The target is an HPt (histidine-containing phosphotransfer) domain-containing protein from Actibacterium.

Target sequence: MIDWNRIKELQGEVGTEAFAEVVELFLEEVEEGIGRLPRASSTASLQEELHFLKGSALNLGFRQFAQLCHEEEQAAATRGPAAVDRVALTDCYQRSKETFSARLARLGAAA

Starting nanobody, numbered sequentially along the chain: EVQLVESGGGVVQPGGSLRLSCVASRIAKPPGSRAWYRQTPGNQRDWLATITFLGFADYADSVKGRFTVSRDNAKNTVYLQMNSLRPEDTALYYCRDYRNDYWGQGTLVTVSS

The two are predicted to dock like this:
């Protein structure tokens, strides 16, 4: 579900003190993108949004959410925009965020 | 309001280079990710590259190795360096800001002999 090595890499890149703020900025950007999905009614607009969400998810180490974004992007391309399961996307993101929050305590304790 | 302005488009021969700029009038919120897209008449916009607010870049396979995206946060500007240009790179190039979901008006790149 979560790429722990990516999270540690991100913490090293931004520093321990900035890490919480950087994570919040990434999460806000992802959540804004999820919020755009109901308005994305065409195959093209869904592909653009899901591709963005996939890239953002990989930067945070949300591997399962990134894989689902990829699969749903392909579903839009092959079966049309109605095939995209927005509930599954929202649920997967929520679970990933919860798991991620639990792992942040480990990174702080390990430092 | 954030306004995005692309510039640097023009006419260039195959094998040539251009550098595009995307400047924001101001930062209304924390800096966001920006992307470059291009569009030819009658087609969907194609994603080319994204750069995060931290400077992490990703590229479409079609431009990887030829195009480089970078940013200068002090100038509110994102750049696209385009090398080894080909006739199929002829398009209207758009900048997008994901934080406010804004698109620029585009800058035209024409690659022809």
């Amino acid at each position: 579900m979560i790429d722990w090595n990516r999270i540690k890499e991100l913490q090293g890149e931004v520093g321990t003190e900035a890490f919480a703020e950087v994570v919040e900025l990434f999460l806000e950007e992802v959540e804004e993108g999820i919020g755009r999905l109901p308005r994305a009614s065409s195959t093209a607009s869904l592909q653009e949004e899901l591709h963005f969400l996939k890239g953002s998810a990989l930067n945070l180490g949300f591997r399962q959410f990134a894989q689902l974004c990829h699969e749903e992007e392909q579903a839009a391309a092959t079966r049309g925009p109605a095939a995209v399961d927005r509930v599954a996307l929202t649920d997967c993101y929520q679970r990933s965020k919860e798991t991620f929050s639990a792992r942040l305590a480990r990174l702080g304790a390990a430092a | 309001e954030v306004q995005l302005v692309e510039s640097g488009g023009g006419v260039v021969q195959p094998g040539g280079s251009l550098r595009l700029s995307c400047v924001a009038s101001r930062i209304a919120k924390p800096p966001g990710s920006r992307a470059w897209y291009r569009q030819t008449p009658g087609n969907q916009r194609d994603w080319l590259a994204t750069i995060t607010f931290l400077g992490f870049a990703d590229y479409a396979d079609s431009v990887k190795g030829r195009f480089t995206v970078s940013r200068d946060n002090a100038k509110n500007t994102v750049y696209l360096q385009m090398n080894s240009l080909r006739p199929e790179d002829t398009a209207l190039y758009y900048c997008r800001d994901y934080r406010n979901d804004y698109w620029g008006q585009g800058t035209l790149v024409t690659v022809s002999s």

All structures and binding outcomes here are computed predictions, and none has been measured experimentally.

## Mutant 1: Y98S/R99N

Both substitutions fall in the binder's CDR3. Y98 rests against target F52 and hydrogen-bonds through its backbone to target R36, while R99 forms salt bridges with target E28 and E32. The Y98S/R99N variant is predicted to bind far less tightly than the baseline, the best design so far, which here is the starting nanobody.

No reliable binding mode emerges. Losing an aromatic ring and a positive charge together could explain this, though their effects cannot be separated.

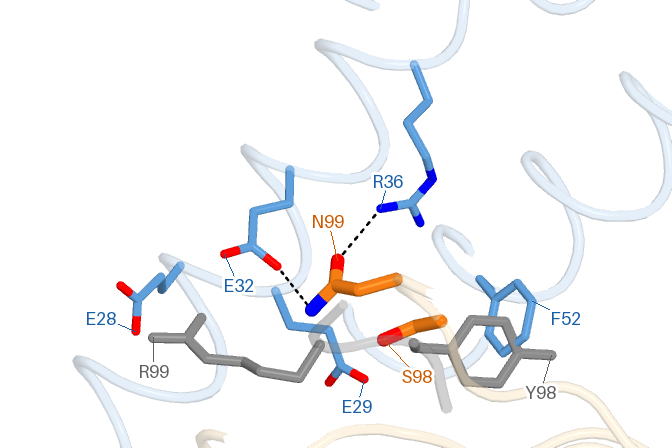
Y98S/R99N near target E28, E32, R36 and F52, with old side chains in gray, new ones in orange and target residues in blue. The close-ups each come from a single predicted structure, whose polar contacts are dashed; the description keeps to bonds found in a majority of the models.

## Mutant 2: G32P/F56V

Binder G32, in CDR1, only grazes target E29, whereas F56, in CDR2, lies against target L10, E13 and F26. G32P/F56V is expected to render the binder much less potent than the baseline.

The complex cannot be modelled with confidence. Valine may be too short to cover the patch under F56, and proline may force an unsuitable bend on CDR1.

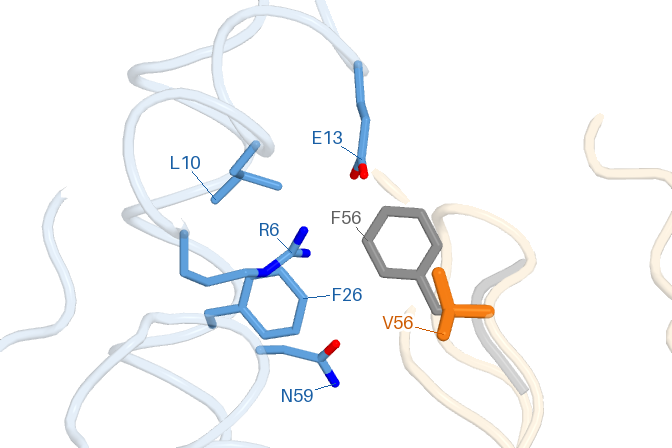
F56V beside target L10, E13 and F26.

## Mutant 3: L54I/R96K

Binder L54, in CDR2, touches target V14, V22 and F26. R96, in CDR3, pairs with target E49 but also sits near the like charge of target R36. In the model, L54I/R96K yields a binder roughly equivalent to the baseline, and it is not carried forward.

I54 keeps V22 and F26 but loses V14, and K96 has no lasting target contact. Elsewhere, binder R99 gains target E29 and binder P30 leaves target L25. The salt bridge at 96 appears dispensable here, perhaps because its loss also relieves repulsion from R36.

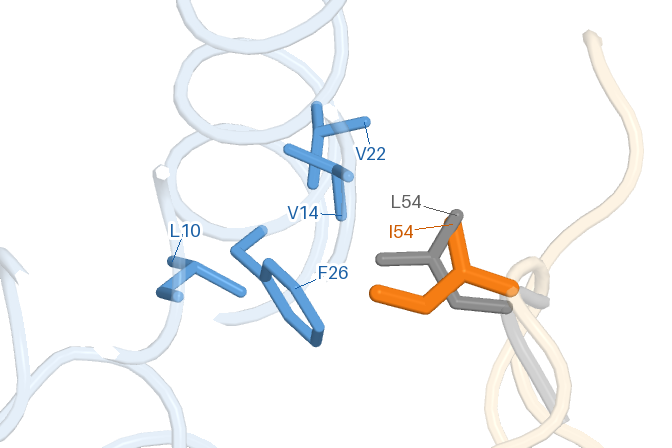
L54I among target L10, V14, V22 and F26.

## Mutant 4: Y98I

This substitution exchanges the binder's aromatic ring against target F52 for a branched aliphatic group. Carrying Y98I, the binder is predicted to bind far worse than the baseline.

No dependable pose is found, and this time a single substitution is responsible. Hydrophobicity alone is apparently insufficient: a flat ring probably fits against F52 better, and may help position the backbone for its hydrogen bond to target R36.

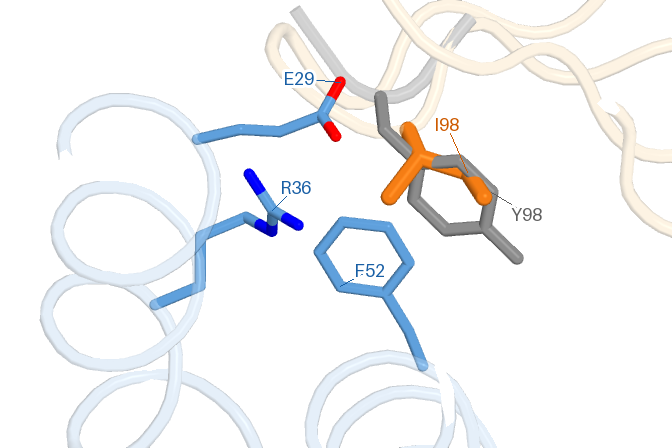
Y98I overlaid on the baseline pose, with target E29, R36 and F52.

## Mutant 5: F53V

Binder F53, in CDR2, covers target V22, L25 and F26, a nonpolar patch on a helix. The F53V variant has much weaker predicted binding than the baseline.

Its placement on the target becomes uncertain. Valine probably cannot span the patch as phenylalanine does, which suggests that F53 anchors the loop.

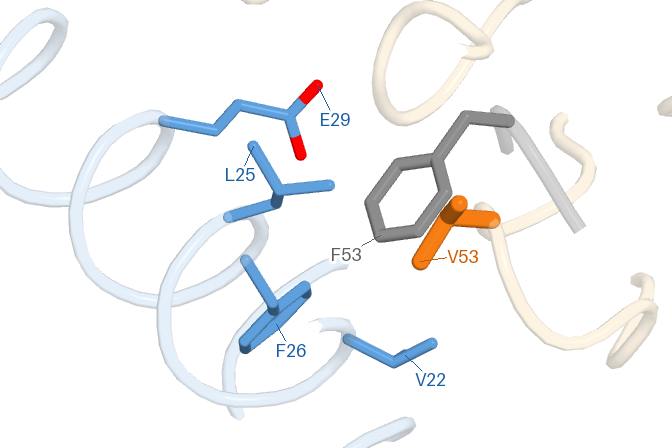
F53V facing target V22, L25, F26 and E29.

## Mutant 6: L54V

This substitution shortens the binder leucine that meets target V14, V22 and F26. L54V is predicted to make the binder more potent, and this mutant becomes the baseline.

V54 retains only V22, while binder R99 picks up target E29. The thinner contact at 54 does not itself explain the gain. A compact side chain may let the neighboring aromatic residues settle more comfortably.

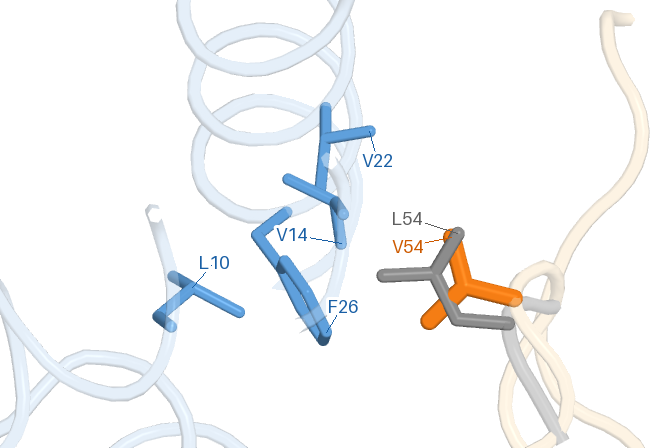
L54V with target L10, V14, V22 and F26.

## Mutant 7: V54P/R96G

Binder V54 touches target V22, and R96 lies between the attraction of target E49 and the repulsion of target R36. Applied to the baseline, V54P/R96G yields a far looser binder in the prediction.

No convincing complex forms. Proline restricts the CDR2 backbone, while glycine removes a side chain and adds flexibility at the base of CDR3, so either could disturb a binding loop.

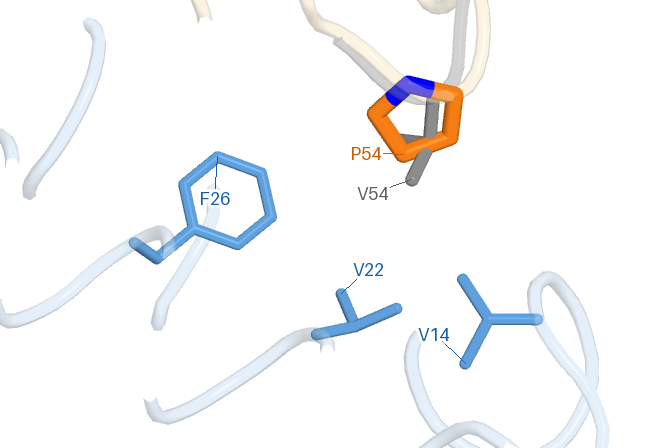
V54P overlaid on the baseline pose, near target V14, V22 and F26.

## Mutant 8: S33T

Binder S33, in CDR1, hydrogen-bonds to target E29 through both its backbone and its side chain. Carrying S33T, the binder is expected to bind much like the baseline, so serine stays.

T33 preserves those bonds and adds contact with target F52, while binder R99 loses its contact with E29. The shared hydroxyl probably accounts for the tolerance, and the extra methyl group brings no net benefit.

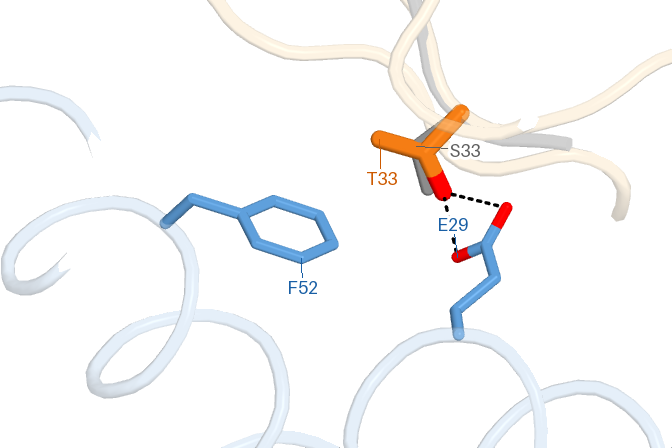
S33T next to target E29 and F52.

## Mutant 9: S33D/R99G

Both binder residues face acidic side chains: S33 bonds to target E29, and R99 bridges to target E28 and E32 while brushing E29. The S33D/R99G variant is computed to bind far less tightly than the baseline.

The model offers no trustworthy pose. Adding a negative charge and removing a positive one both seem ill-suited to this glutamate cluster, although neither is tested alone.

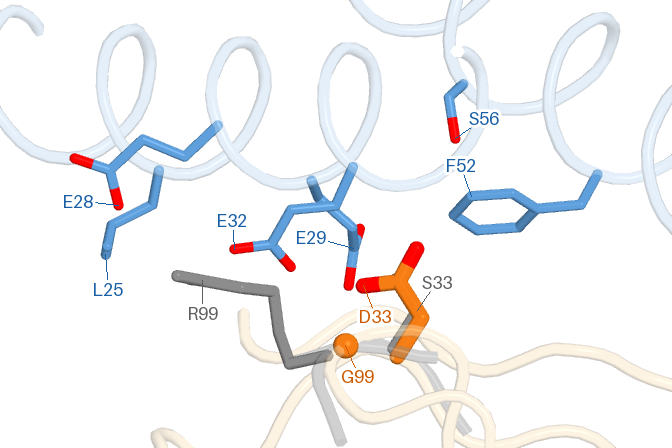
S33D/R99G overlaid on the baseline pose, with target E28, E29, E32 and F52.

## Mutant 10: G32L/R99A

Binder G32 sits at the edge of target E29, and R99 supplies the salt bridges to target E28 and E32. G32L/R99A is predicted to leave the binder much less potent than the baseline.

The binder has no well-defined position on the target. Alanine cannot pair with the glutamates, and leucine may crowd a site that glycine leaves open. Every replacement of R99 so far has fared badly, but always alongside another substitution.

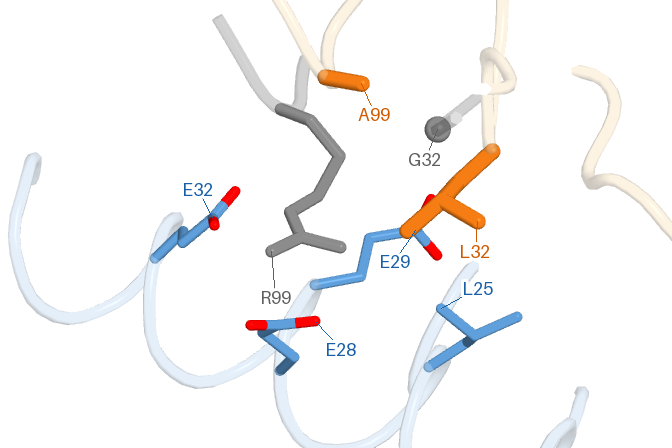
G32L/R99A near target L25, E28, E29 and E32.

## Mutant 11: S33N/F56Y

Binder S33 offers its hydroxyl to target E29, and F56 nestles against target L10, E13 and F26. S33N/F56Y yields a much looser modelled binder than the baseline.

Modest as the substitutions look, no credible pose results. Asparagine may not reproduce the hydrogen-bond geometry of serine or threonine, or the tyrosine hydroxyl may fit poorly in a largely nonpolar site.

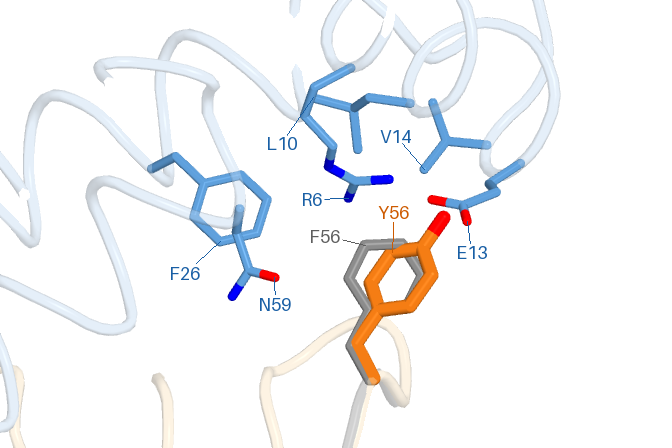
F56Y overlaid on the baseline pose, among target L10, E13, V14 and F26.

## Mutant 12: V54I

This substitution adds a carbon to the binder valine that touches target V22. Carrying V54I, the binder is predicted to bind about as well as the baseline, which is unchanged.

I54 reaches target F26 as well as V22, but binder F56 loses its hold on F26. The neighbors may be competing for the same surface, so that extra bulk merely redistributes contact.

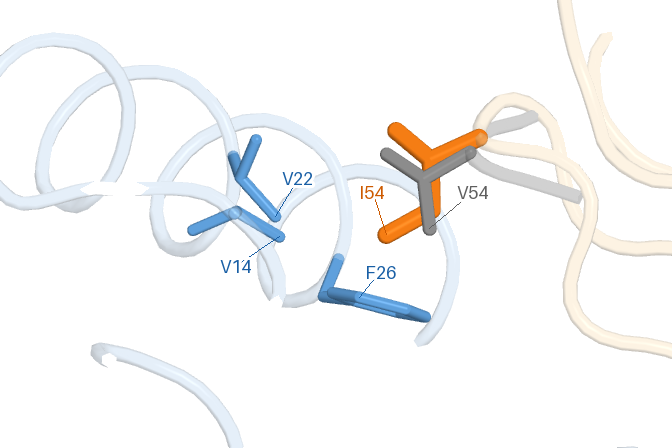
V54I beside target V14, V22 and F26.

## Mutant 13: K29R/Y98F

Binder K29, in CDR1, forms a salt bridge with target E32. Y98 meets target F52 with its ring and target R36 with its backbone. The K29R/Y98F variant is predicted to bind more tightly than the baseline and takes its place.

F98 keeps the interactions of tyrosine, while R29 makes no persistent target contact. Binder V54 gains target F26, but binder R99 loses target E29, and a salt bridge between binder D101 and target R36 disappears. These shifts do not clearly explain the improvement, and neither substitution can be credited alone. They do suggest that position 98 needs the ring but can spare the hydroxyl.

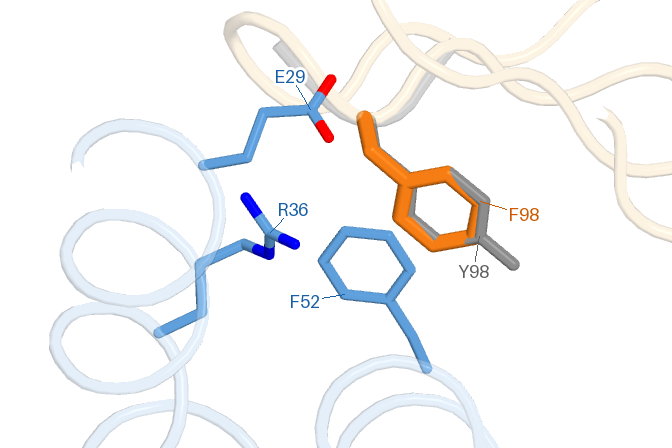
Y98F with target E29, R36 and F52.

## Mutant 14: V54I/N100Y

Binder V54 now touches target V22 and F26, while N100, in CDR3, only skims target E32. V54I/N100Y is expected to leave the binder about as potent as the baseline, and it is not adopted.

I54 meets the same residues as valine, and binder F56 again loses F26. Y100 finds no steady partner, though binder D101 regains its salt bridge with target R36. The added ring probably contributes little because it does not engage the target.

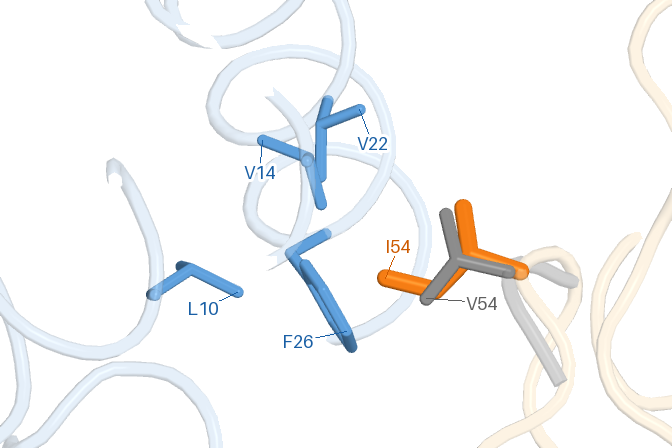
V54I near target L10, V14, V22 and F26.

## Mutant 15: T52Y/R96A

Binder T52, in CDR2, sits against target F26, and R96 pairs with target E49 close to target R36. In the prediction, T52Y/R96A yields a far looser binder than the baseline.

No pose stands out as reliable. Tyrosine may be too large for the space threonine fills. Alanine at 96 could also contribute: the variant with lysine held up without the salt bridge, but lysine retains length and charge.

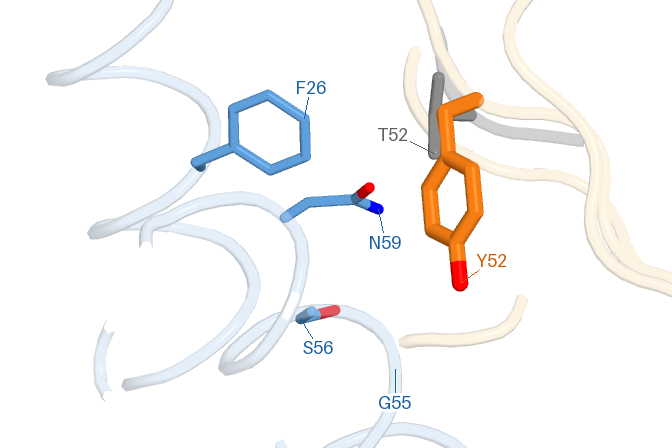
T52Y overlaid on the baseline pose, with target F26, G55, S56 and N59.

## Mutant 16: S33T/N100Y

Binder S33 hydrogen-bonds to target E29, and N100 lies at the fringe of target E32. Carrying S33T/N100Y, the binder is predicted to bind worse than the baseline and is set aside.

T33 keeps the hydrogen bonds and touches target F52, Y100 remains unengaged, and binder V54 gains target V14. The contacts do not account for the decline. Each substitution appeared earlier in a neutral mutant, so tolerance may depend on the surrounding sequence.

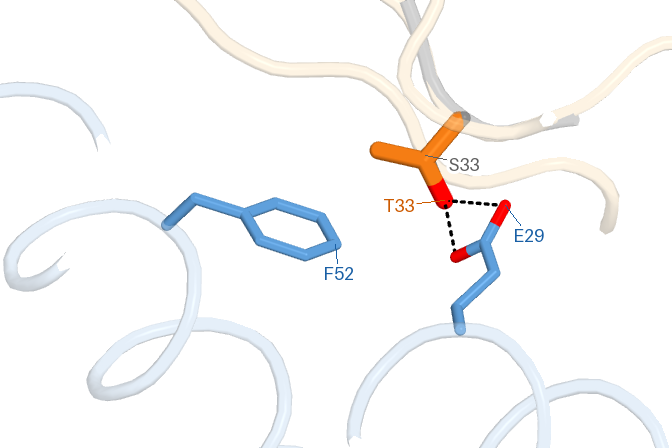
S33T facing target E29 and F52.

## Mutant 17: F98I

Binder F98 holds its ring against target F52 and its backbone against target R36. The F98I variant is predicted to bind far less tightly than the baseline.

As with Y98I, the binding mode becomes unresolved. Isoleucine now compares poorly with both tyrosine and phenylalanine, which strengthens the inference that aromatic shape matters here.

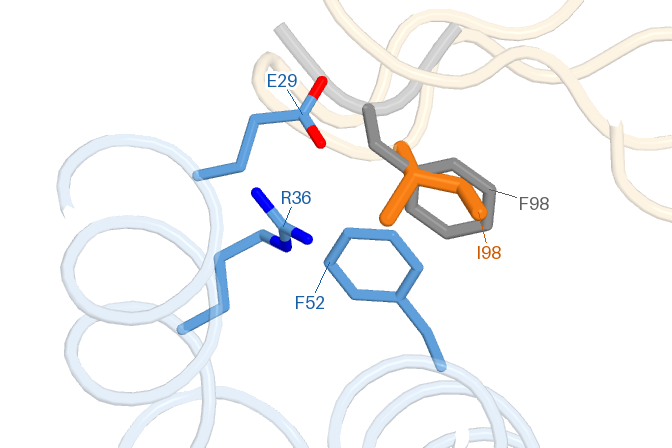
F98I overlaid on the baseline pose, beside target E29, R36 and F52.

## What the predictions favor

The best design is mutant 13, which carries K29R/L54V/Y98F relative to the starting nanobody. It is predicted to bind better than the start, with a confidently modelled interface.

Final sequence: EVQLVESGGGVVQPGGSLRLSCVASRIARPPGSRAWYRQTPGNQRDWLATITFVGFADYADSVKGRFTVSRDNAKNTVYLQMNSLRPEDTALYYCRDFRNDYWGQGTLVTVSS

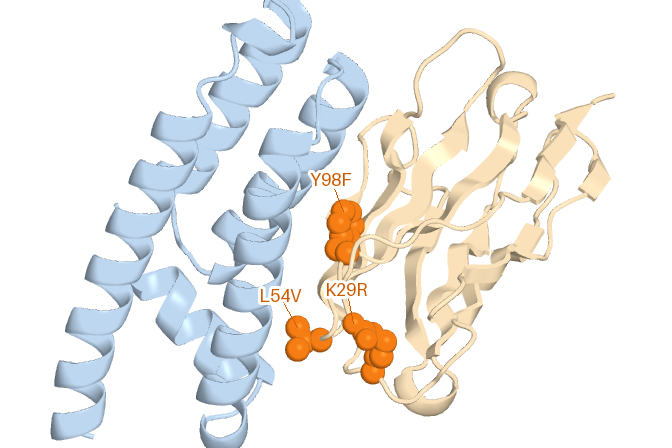
The final complex, with the target in pale blue, the binder in pale orange and side chains that differ from the start as orange spheres.

The predictions favor aromatic residues on the target's nonpolar helical surfaces. The firmest evidence is for binder F53 over target V22, L25 and F26, and for phenylalanine or tyrosine at binder 98 against target F52. Binder F56, against target L10, E13 and F26, also looks worth keeping, though it was changed only in double mutants. Between these CDR2 rings, position 54 suits a compact branched residue: valine improves on leucine, and isoleucine performs similarly to valine.

The target's acidic stretch appears to want hydrogen-bond donors and positive charge. Serine at binder 33 serves target E29, with threonine a less certain alternative, and binder R99 pairs with target E28 and E32. Binder 96 seems to accept arginine or lysine. The framework also contributes, although it was never varied: binder Y37, R45 and W103 meet target E48, binder Q44 meets target A44 and Q47, and binder W47 meets target H51.

The clearest thing to avoid is trading the ring at binder 53 or 98 for a branched aliphatic side chain. On the weaker evidence of paired substitutions, the predictions also disfavor removing the charge at 96 or 99, replacing G32, enlarging T52, putting aspartate or asparagine at 33, and introducing proline at 54. Added contact is no guarantee of tighter predicted binding, so a substitution is best judged by how the whole interface responds.